User: How does an antibody hold a surface that is crowded with acids yet also studded with greasy side chains? Positive charge should suit the acids, but it does nothing for the oily patches between them, and buried charges are costly. The target is a ferredoxin, an iron-sulfur protein that carries electrons, from the salt-loving microbe Haloferax.
Target, Haloferax ferredoxin: MFEIEIDRDACDGIFACLTRDERFIEDDDGLATVDPNAAGVVSVSRDGDRVVATVDGDIDDANLAAKACPPNAIVIREAET
Starting antibody, HC then LC: VH: QVQLQQSGPGLVKPSGTLSLTCAVSGASPSSGYIGSWVRQSPGRGLEWIGGITNRGRTYYSPSLKSRVTMSVDQPKNQFSLHLTSVTAADTAVYYCARREDYSAYWGQGTLVTVSS VL: DIQLTQSPSSLSVSVGDRVTITCRASQAIKKNLAWYQQKPGKAPKLLLYAVSNLQSGVPSRFSGSGSGTDFTLTISSLQPEDFATYYCQHGLQRLFFGGGTKVEIK

In silico complex, binder last:
Amino acid sequence: MFEIEIDRDACDGIFACLTRDERFIEDDDGLATVDPNAAGVVSVSRDGDRVVATVDGDIDDANLAAKACPPNAIVIREAET
Amino acid sequence: QVQLQQSGPGLVKPSGTLSLTCAVSGASPSSGYIGSWVRQSPGRGLEWIGGITNRGRTYYSPSLKSRVTMSVDQPKNQFSLHLTSVTAADTAVYYCARREDYSAYWGQGTLVTVSS
Amino acid sequence: DIQLTQSPSSLSVSVGDRVTITCRASQAIKKNLAWYQQKPGKAPKLLLYAVSNLQSGVPSRFSGSGSGTDFTLTISSLQPEDFATYYCQHGLQRLFFGGGTKVEIK
């Protein structure tokens, strides 16, 4: 299980990340978020410009999405031991 | 050198199905992208029809979603549009486009005429 | 759904003129705005993405600015090859286009 964190304020609104991982979607503001109905997505929460999703599924696509975006716009955190 | 080549019939009878395919060369079929279809009537602007990811997730224009389906053939690096129950209002130039990273690539366009 | 309103719908200009085209979004969008050029009989061509970033191969006389709801495309000194229709565009998964601005030679 891992977390996806999106800093919507750091995001430039261009969406290489969204093409790497289908769990990412554009919201009505034209910024990245996580689809709460996508496979493996357990929860999605938003507090201001910060989106956090908990995902039980494939982390590799999420890591590719994070690499495609500006630094710190998308952060992937694995579960702690 | 990413190139999009459109194919499909340019004449469709009313109530028939419009079917177009976009073949991509110079880009990986497995890299992330969104393949989109956009149409343009003579003298009018651009109208988005829908899009499909390389893994098959679809997004359809709300005004067309009851009549549109899209598919992707990842091994052939192709994506396709099917629009059912066409009328004269569907006569337009149809473009495919591929969006990936910070780039957009467009097909040459296909004039589709709906006529008896 | 977001609507994009371009103005003017057309303009007549001379080579060397500074051209300014505006695009207004019906709600605030951050930087998710692109500009396209379309010549007769051709597909649209991406000029700028994320408001102000030039696509590779696009001349530096093209520039973009704006944020929120108000965006501008500027051609600093119009060249003969710049006669075209220009569209603003928002979105990636869902695409929203402005109505277009036709730039014609005077």

Reply: Two conventions first. Numbering runs sequentially along each chain, so it won't match standard antibody schemes. HC and LC mark the binder's residues; any residue without a chain label is the target's. All the structures and binding outcomes discussed here come from a computer model, and none has been measured.

In the starting model, HC Arg55 forms a salt bridge with Asp61, and LC Lys30 reaches Asp9 and Asp49. LC Leu92 sits against Phe15 and Leu18, the greasy side of the problem.

User: Start with HC Y102W, in the third heavy-chain loop. Tyr102 only grazes Asp12, Ala68 and Pro70. Does the change reduce how well the binder is predicted to hold the target?

Reply: No, the predicted hold is essentially unaffected, so the starting design stays the running best. Trp102 makes only slight contact with Ile14. One light aromatic contact replaces another, which probably explains why so little changes.

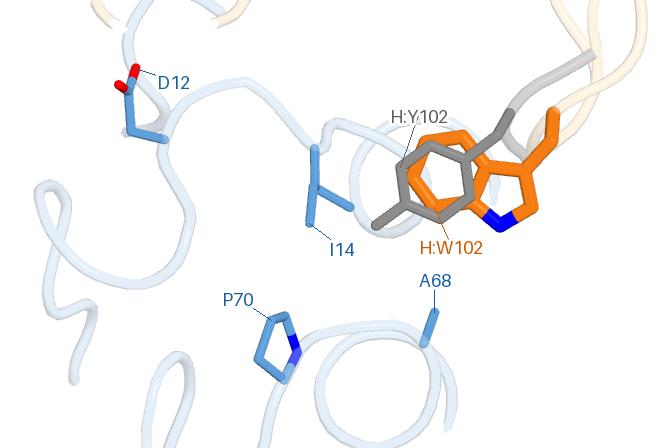
Close-up of HC Y102W, with the old side chain in gray, the new one in orange and target residues Asp12, Ile14, Ala68 and Pro70 in blue. Throughout, dashed lines are the polar contacts of just the one model drawn; only those that persist from model to model count as bonds in the text.

User: Now LC Y49I, a framework position. Tyr49 has no lasting contact with the target. Compare this mutant with the running best: which is predicted to bind more tightly?

Reply: Neither; they look equivalent, and the running best stays. Ile49 doesn't settle on the target either. Elsewhere, HC Tyr102 now rests on Pro70, while LC Gln93 loses a hydrogen bond to the backbone of Phe24. With no direct contact before or after, this side chain probably matters little to the interface.

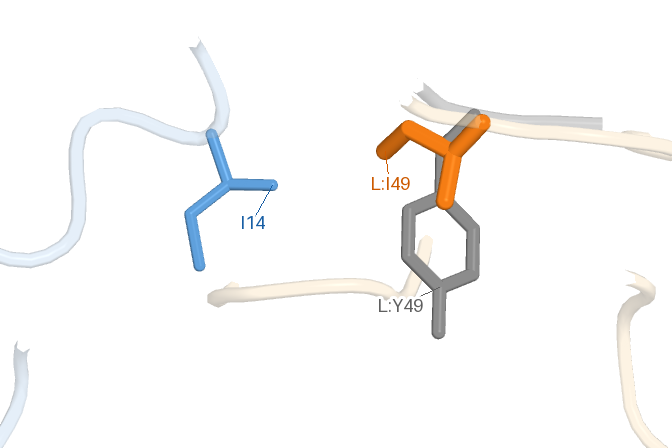
Close-up of LC Y49I near target residue Ile14.

User: Next, three light-chain changes together: LC N32V + Q93W + L95M. Asn32 hydrogen-bonds to the backbone of Gly30. Gln93 bonds to the backbone of Phe24 and Glu26 and lies against Ile25 and Glu26. Leu95 has no lasting contact. Does the trio strengthen the predicted binding?

Reply: Yes, it is predicted to strengthen binding, and the triple mutant becomes the running best. Val32 nestles against Cys11, Gly13 and Leu31. Trp93 sits on Leu18 and keeps its own backbone's hydrogen bond to Glu26. Met95 still makes no lasting contact. HC Arg57 swaps a salt bridge with Asp35 for hydrogen bonds to the backbone of Leu18 and Phe24. Greasier side chains plausibly suit the oily part of this surface, but the three changes can't be credited separately.

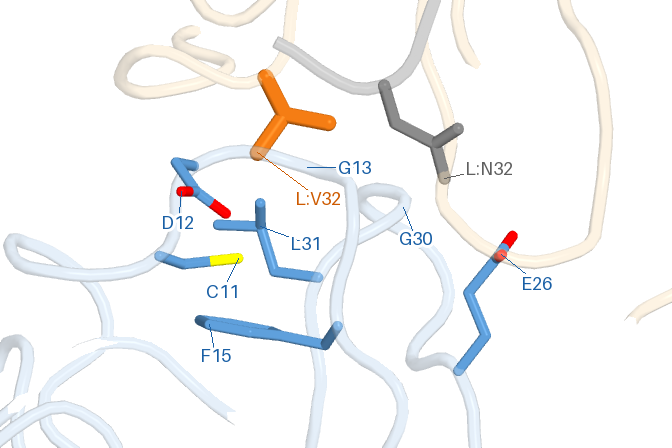
Close-up of LC N32V with target residues Cys11, Asp12, Gly13, Phe15, Glu26, Gly30 and Leu31.

User: Consider LC I29F, in the first light-chain loop. Ile29 touches Asp29 and Leu31 only lightly. Does putting a ring there reduce the predicted hold?

Reply: Yes, the hold is predicted to be weaker, and the running best stays. Phe29 merely grazes Asp29. Nearby, LC Ile2 loses its contact with Asp29, and LC His90 loses both its contact with Gly30 and its hydrogen bond to the backbone of Asp29. LC Lys31 gains a salt bridge with Asp12, but that doesn't rescue the mutant. The larger ring may disturb its neighbors.

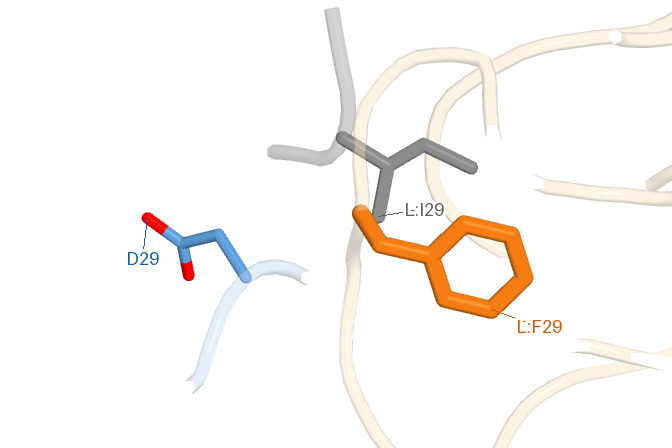
Close-up of LC I29F beside target residue Asp29.

User: What about LC L92D? Leu92 lies against Gly13, Leu18, Glu26, Leu31 and Ala32, and its backbone hydrogen-bonds to Glu26. Which is predicted to bind more tightly, the mutant or the running best?

Reply: Neither; the model puts them about level, so the change isn't carried forward. Asp92 keeps contact with Gly13, adds Ile14 and loses the bond to Glu26. HC Asp101 and HC Tyr102 now rest on Pro70, while HC Ile34 leaves Thr19. Leucine's greasy contacts may simply be worth less than their number suggests.

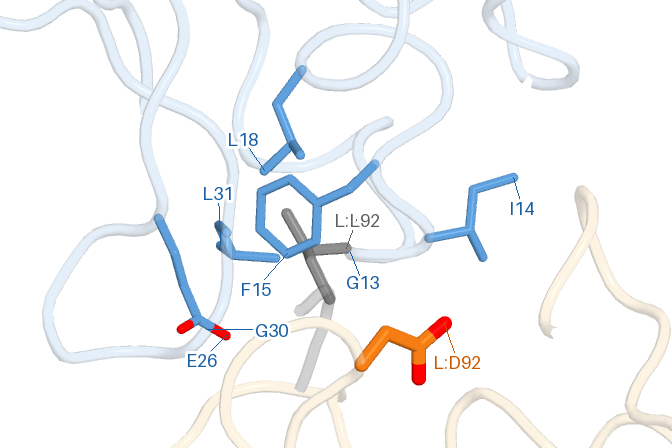
Close-up of LC L92D with target residues Gly13, Ile14, Phe15, Leu18, Glu26, Gly30 and Leu31.

User: Then a very small change, LC A50G, in the second light-chain loop. Ala50 sits against Asp12. Does it strengthen the predicted binding?

Reply: No, binding is predicted to get weaker, and the running best stays. Gly50 forms a backbone-to-backbone hydrogen bond with Asp12, but alanine's side-chain contact is gone. Glycine also makes a loop more flexible, which may add to the cost.

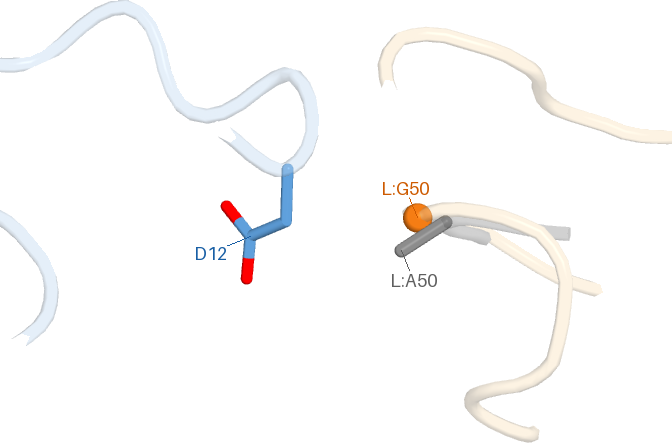
Close-up of LC A50G at target residue Asp12.

User: Another combination: HC R99K + HC Y102L + LC Y49V. HC Arg99 and LC Tyr49 have no lasting contact. In the running best, HC Tyr102 hydrogen-bonds to Asp12 and lies against Asp12 and Ile14. Do these changes reduce the predicted hold?

Reply: Yes, the predicted hold is reduced, so none of the three is kept. Lys99 gains contact with Phe15, Leu102 touches only Ile14, and Val49 makes no lasting contact. Leucine can't replace tyrosine's hydrogen bond to Asp12, a plausible reason for the loss, though the combination doesn't isolate it. The earlier tryptophan had no such bond to give up.

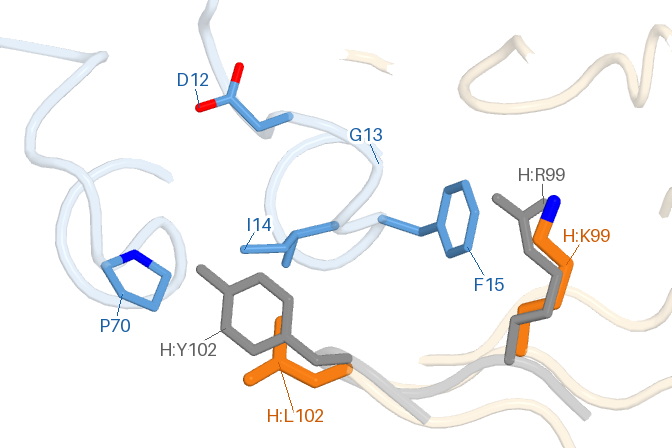
Close-up of HC Y102L and HC R99K with target residues Asp12, Gly13, Ile14, Phe15 and Pro70.

User: Now HC T53Q + LC A50N + LC W93M. HC Thr53 rests on Thr19, LC Ala50 on Asp12 and LC Trp93 on Leu18, with Trp93's backbone bonded to Glu26. Which is predicted to bind more tightly, this mutant or the running best?

Reply: The running best does, and it stays. Gln53 hydrogen-bonds to the backbone of Leu18, and Asn50 to the backbone of Asp12. Met93 covers Leu18 and Glu26 and keeps the backbone bond. But HC Arg57 loses its bond to the backbone of Leu18 and its contact with Glu22, and HC Ile34 leaves Thr19. The new contacts look respectable, so they don't show which change does the harm.

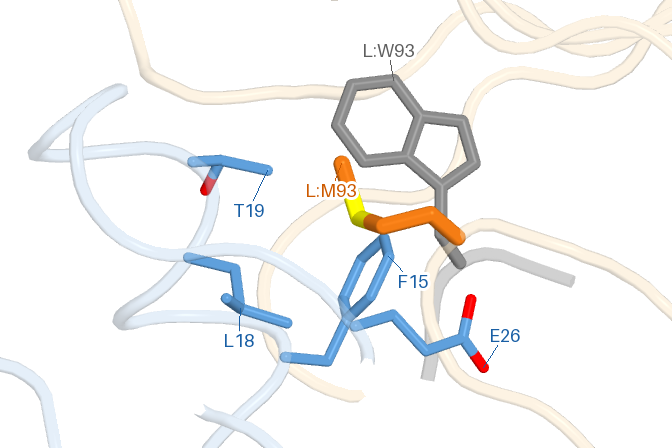
Close-up of LC W93M with target residues Phe15, Leu18, Thr19 and Glu26.

User: Back to position 32 with LC V32Y. Val32 lies against Cys11, Gly13 and Leu31. Does tyrosine strengthen the predicted binding?

Reply: No, binding is predicted to become much weaker, and valine stays in the running best. Tyr32 only skims Asp12, Gly13 and Ile14. LC Lys30 loses its salt bridge with Asp9, and LC Ala50 its contact with Asp12. Tyrosine is probably too bulky for the space valine occupies.

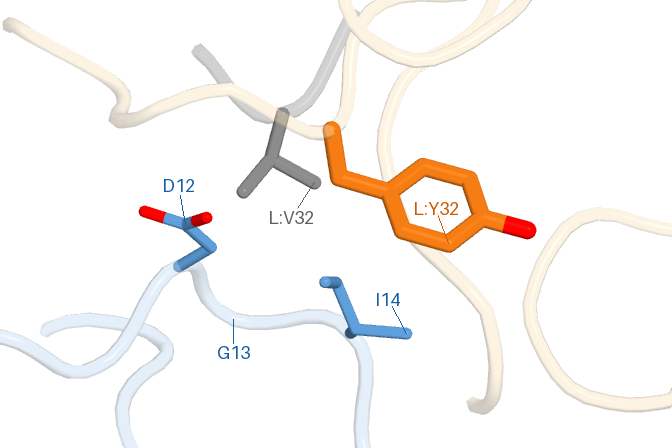
Close-up of LC V32Y, the old binder laid onto the new pose, with target residues Asp12, Gly13 and Ile14.

User: Take LC F96R, at the end of the third light-chain loop. Phe96 just reaches Glu26. Does swapping a ring for a positive charge reduce the predicted hold?

Reply: No, the hold is predicted to become firmer, and this mutant is the new running best. Arg96 forms a salt bridge with Glu26. In exchange, LC Arg94 gives up its own salt bridge with Glu26 and a hydrogen bond to the backbone of Asp27. An opposite charge plausibly suits Glu26 better than a greasy ring does.

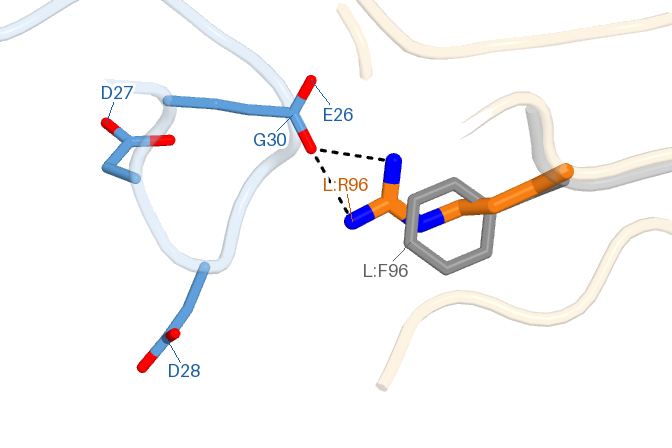
Close-up of LC F96R with target residues Glu26, Asp27, Asp28 and Gly30.

User: Position 92 again, now LC L92G. Leu92 touches Gly13, Leu31 and Ala32, and its backbone bonds to Glu26. Which is predicted to bind more tightly, the mutant or the running best?

Reply: The mutant, so glycine is carried forward. Gly92 keeps the backbone bond to Glu26 without any side-chain contact. LC Lys31 gains a hydrogen bond to the backbone of Asp9, and HC Asp101 and HC Tyr102 settle on Pro70. There are losses too, including the salt bridge between HC Arg55 and Asp61. Perhaps a smaller residue here lets its neighbors sit better, which would fit aspartate's failure to do harm.

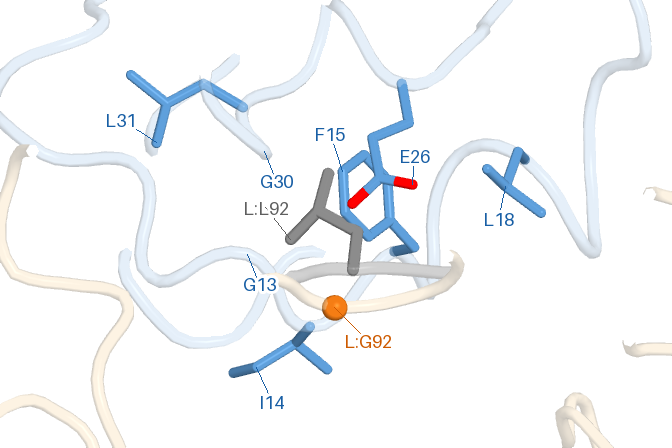
Close-up of LC L92G with target residues Gly13, Ile14, Phe15, Leu18, Glu26, Gly30 and Leu31.

User: On the heavy chain, HC Y59K. Tyr59 makes only faint contact with Glu26. Does lysine strengthen the predicted binding?

Reply: No, predicted binding stays about the same, and Tyr59 remains in the running best. Lys59 does form a salt bridge with Glu26, but the backbone bond from LC Gly92 to Glu26 disappears. The gain and the loss may roughly cancel.

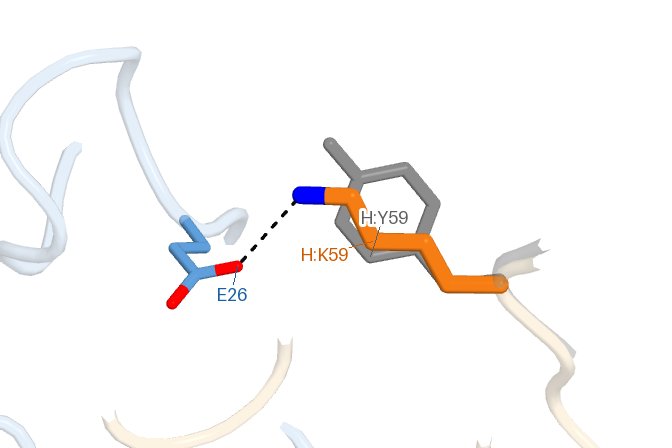
Close-up of HC Y59K near target residue Glu26.

User: Next, HC D101Y + LC K30R. HC Asp101 rests on Pro70. LC Lys30 forms salt bridges with Asp9 and Asp49 and lies against Leu31. Does the pair reduce the predicted hold?

Reply: No, the predicted hold is unaffected, and the running best stays. Tyr101 touches Ile14, Ala16 and Pro70 and hydrogen-bonds to Arg20. Arg30 keeps Asp49 and Leu31 but loses Asp9, and it lies close to the like-charged Arg8 and Arg46. Tyrosine's gains may offset arginine's losses, but the pair can't settle that.

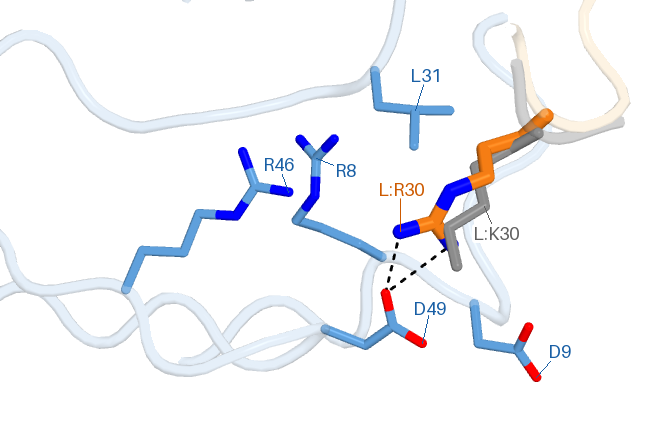
Close-up of LC K30R with target residues Arg8, Asp9, Leu31, Arg46 and Asp49.

User: Then HC I34L + LC V32L + LC G91P. HC Ile34 lightly meets Ile14, Phe15, Leu18 and Thr19. LC Val32 sits against Gly13 and Leu31, and LC Gly91 grazes Glu26 and Gly30. Which is predicted to bind more tightly, this mutant or the running best?

Reply: The running best, which stays. Leu34 rests on Thr19, Leu32 on Asp12 and Leu31, and Pro91 only skims Asp12 and Gly13. HC Arg55 regains its salt bridge with Asp61, but LC Lys31 loses its bond to the backbone of Asp9 and its contact with Asp12. Rigid proline could be shifting the loop, though any of the three changes might be responsible.

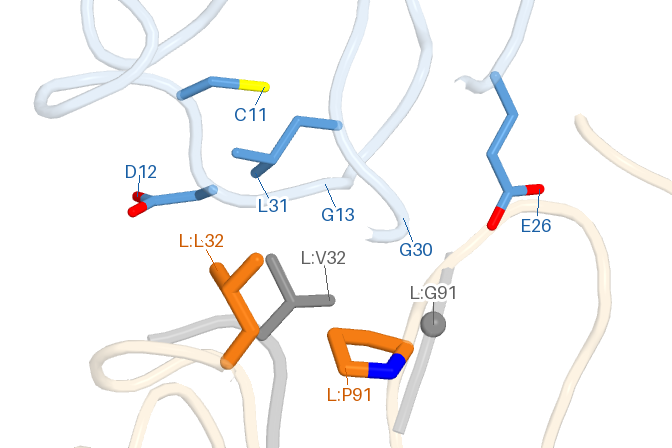
Close-up of LC V32L and LC G91P with target residues Cys11, Asp12, Gly13, Glu26, Gly30 and Leu31.

User: Consider HC R55S + HC D101S + LC R94K. HC Arg55 hydrogen-bonds to the backbone of Arg20, HC Asp101 rests on Pro70, and LC Arg94's backbone bonds to Glu26. Does this trio strengthen the predicted binding?

Reply: No, predicted binding stays about the same, and the changes aren't kept. Ser55 has no lasting contact, Ser101 only grazes Ile14 and Pro70, and Lys94 lies against Glu26. The contacts don't explain why losing Arg55's bond costs so little; another change in the trio could be compensating.

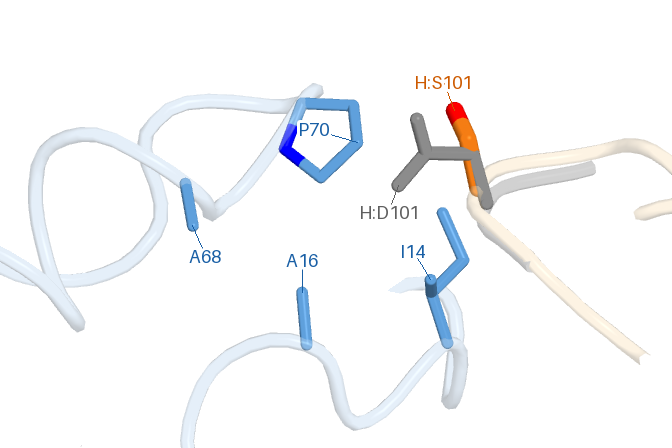
Close-up of HC D101S with target residues Ile14, Ala16, Ala68 and Pro70.

User: And HC R55D alone, reversing the charge where arginine bonds to the backbone of Arg20? Does that reduce the predicted hold?

Reply: Yes, by a large margin, so arginine stays in the running best. Asp55 makes no lasting contact, HC Thr53 leaves Thr19, and HC Arg57 loses its bonds to the backbone of Glu22 and Phe24. A negative charge is probably unwelcome near Glu22 and Asp61, whereas neutral serine would avoid that repulsion.

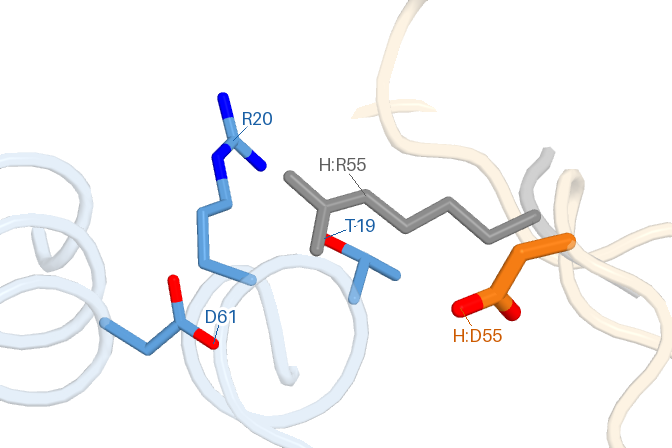
Close-up of HC R55D with target residues Thr19, Arg20 and Asp61.

User: Now HC Y59K + LC G92N. HC Tyr59 makes faint contact with Glu26, and LC Gly92's backbone bonds to it. Which is predicted to bind more tightly, the mutant or the running best?

Reply: The mutant, and both changes are carried forward. Lys59 makes no lasting contact this time. Asn92 hydrogen-bonds to the backbone of Gly13 and lies against Gly13 and Ile14, while HC Arg55 regains its salt bridge with Asp61. Y59K alone left the prediction level, so the gain probably comes from asparagine, whose polar side chain can bond to exposed backbone, or from the pairing.

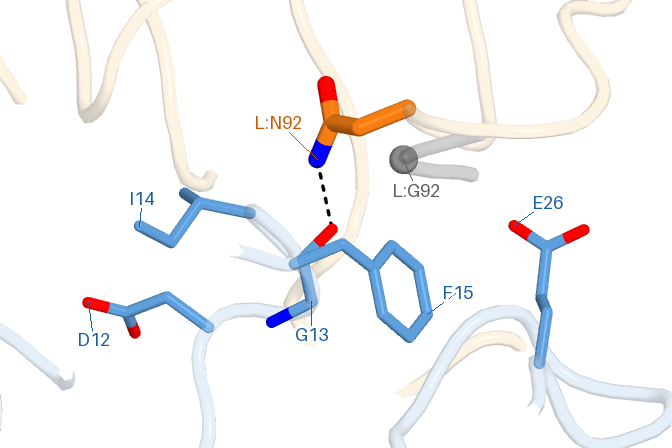
Close-up of LC G92N with target residues Asp12, Gly13, Ile14, Phe15 and Glu26.

User: Where does that leave the design, and what does this target want from a binder?

Reply: That double mutant is the overall best, predicted to bind far better than the starting antibody. It carries HC Y59K and LC N32V, L92N, Q93W, L95M and F96R.
Final antibody, HC then LC: VH: QVQLQQSGPGLVKPSGTLSLTCAVSGASPSSGYIGSWVRQSPGRGLEWIGGITNRGRTKYSPSLKSRVTMSVDQPKNQFSLHLTSVTAADTAVYYCARREDYSAYWGQGTLVTVSS VL: DIQLTQSPSSLSVSVGDRVTITCRASQAIKKVLAWYQQKPGKAPKLLLYAVSNLQSGVPSRFSGSGSGTDFTLTISSLQPEDFATYYCQHGNWRMRFGGGTKVEIK

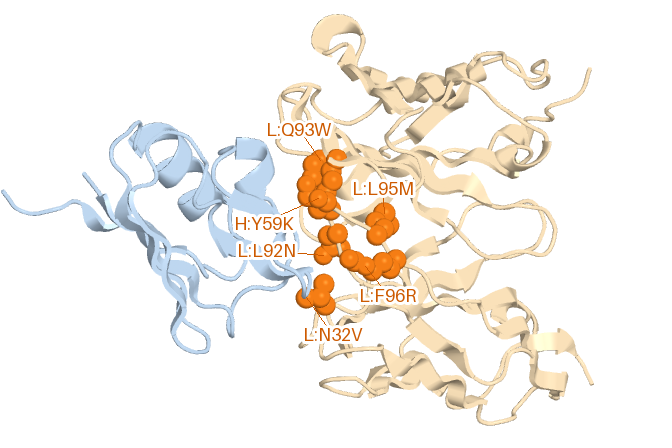
The whole final complex, target in pale blue and binder in pale orange, with the side chains that differ from the start as orange spheres.

The predictions favor positive charge around the acidic rim. LC Lys30 meets Asp9 and Asp49, LC Lys31 meets Asp12, and HC Arg57 bonds to the backbone of Leu18, Glu22 and Phe24; Lys31 and Arg57 are untested by substitution. LC 96 favors arginine over phenylalanine. At HC 55, arginine serves well and serine is tolerated in a combination, but aspartate is strongly disfavored.

Between the charges, the favored side chains are greasy but fitted. LC 32 favors compact valine and rejects tyrosine; leucine there came only within a losing trio. Trp93 covers Phe15 and Leu18, though its benefit was never isolated. HC 102 accepts either aromatic ring, while leucine appeared only in a weaker combination. LC 50 favors alanine over glycine, and LC 29 isoleucine over phenylalanine. LC 92 favors glycine over leucine, and probably asparagine over both.

So the model's advice is to match the acids with lysine or arginine, keep the greasy contacts snug, and avoid added acid at HC 55 or extra bulk at LC 29 and 32. A new contact alone is no guarantee: HC Lys59 gained a salt bridge without any predicted improvement.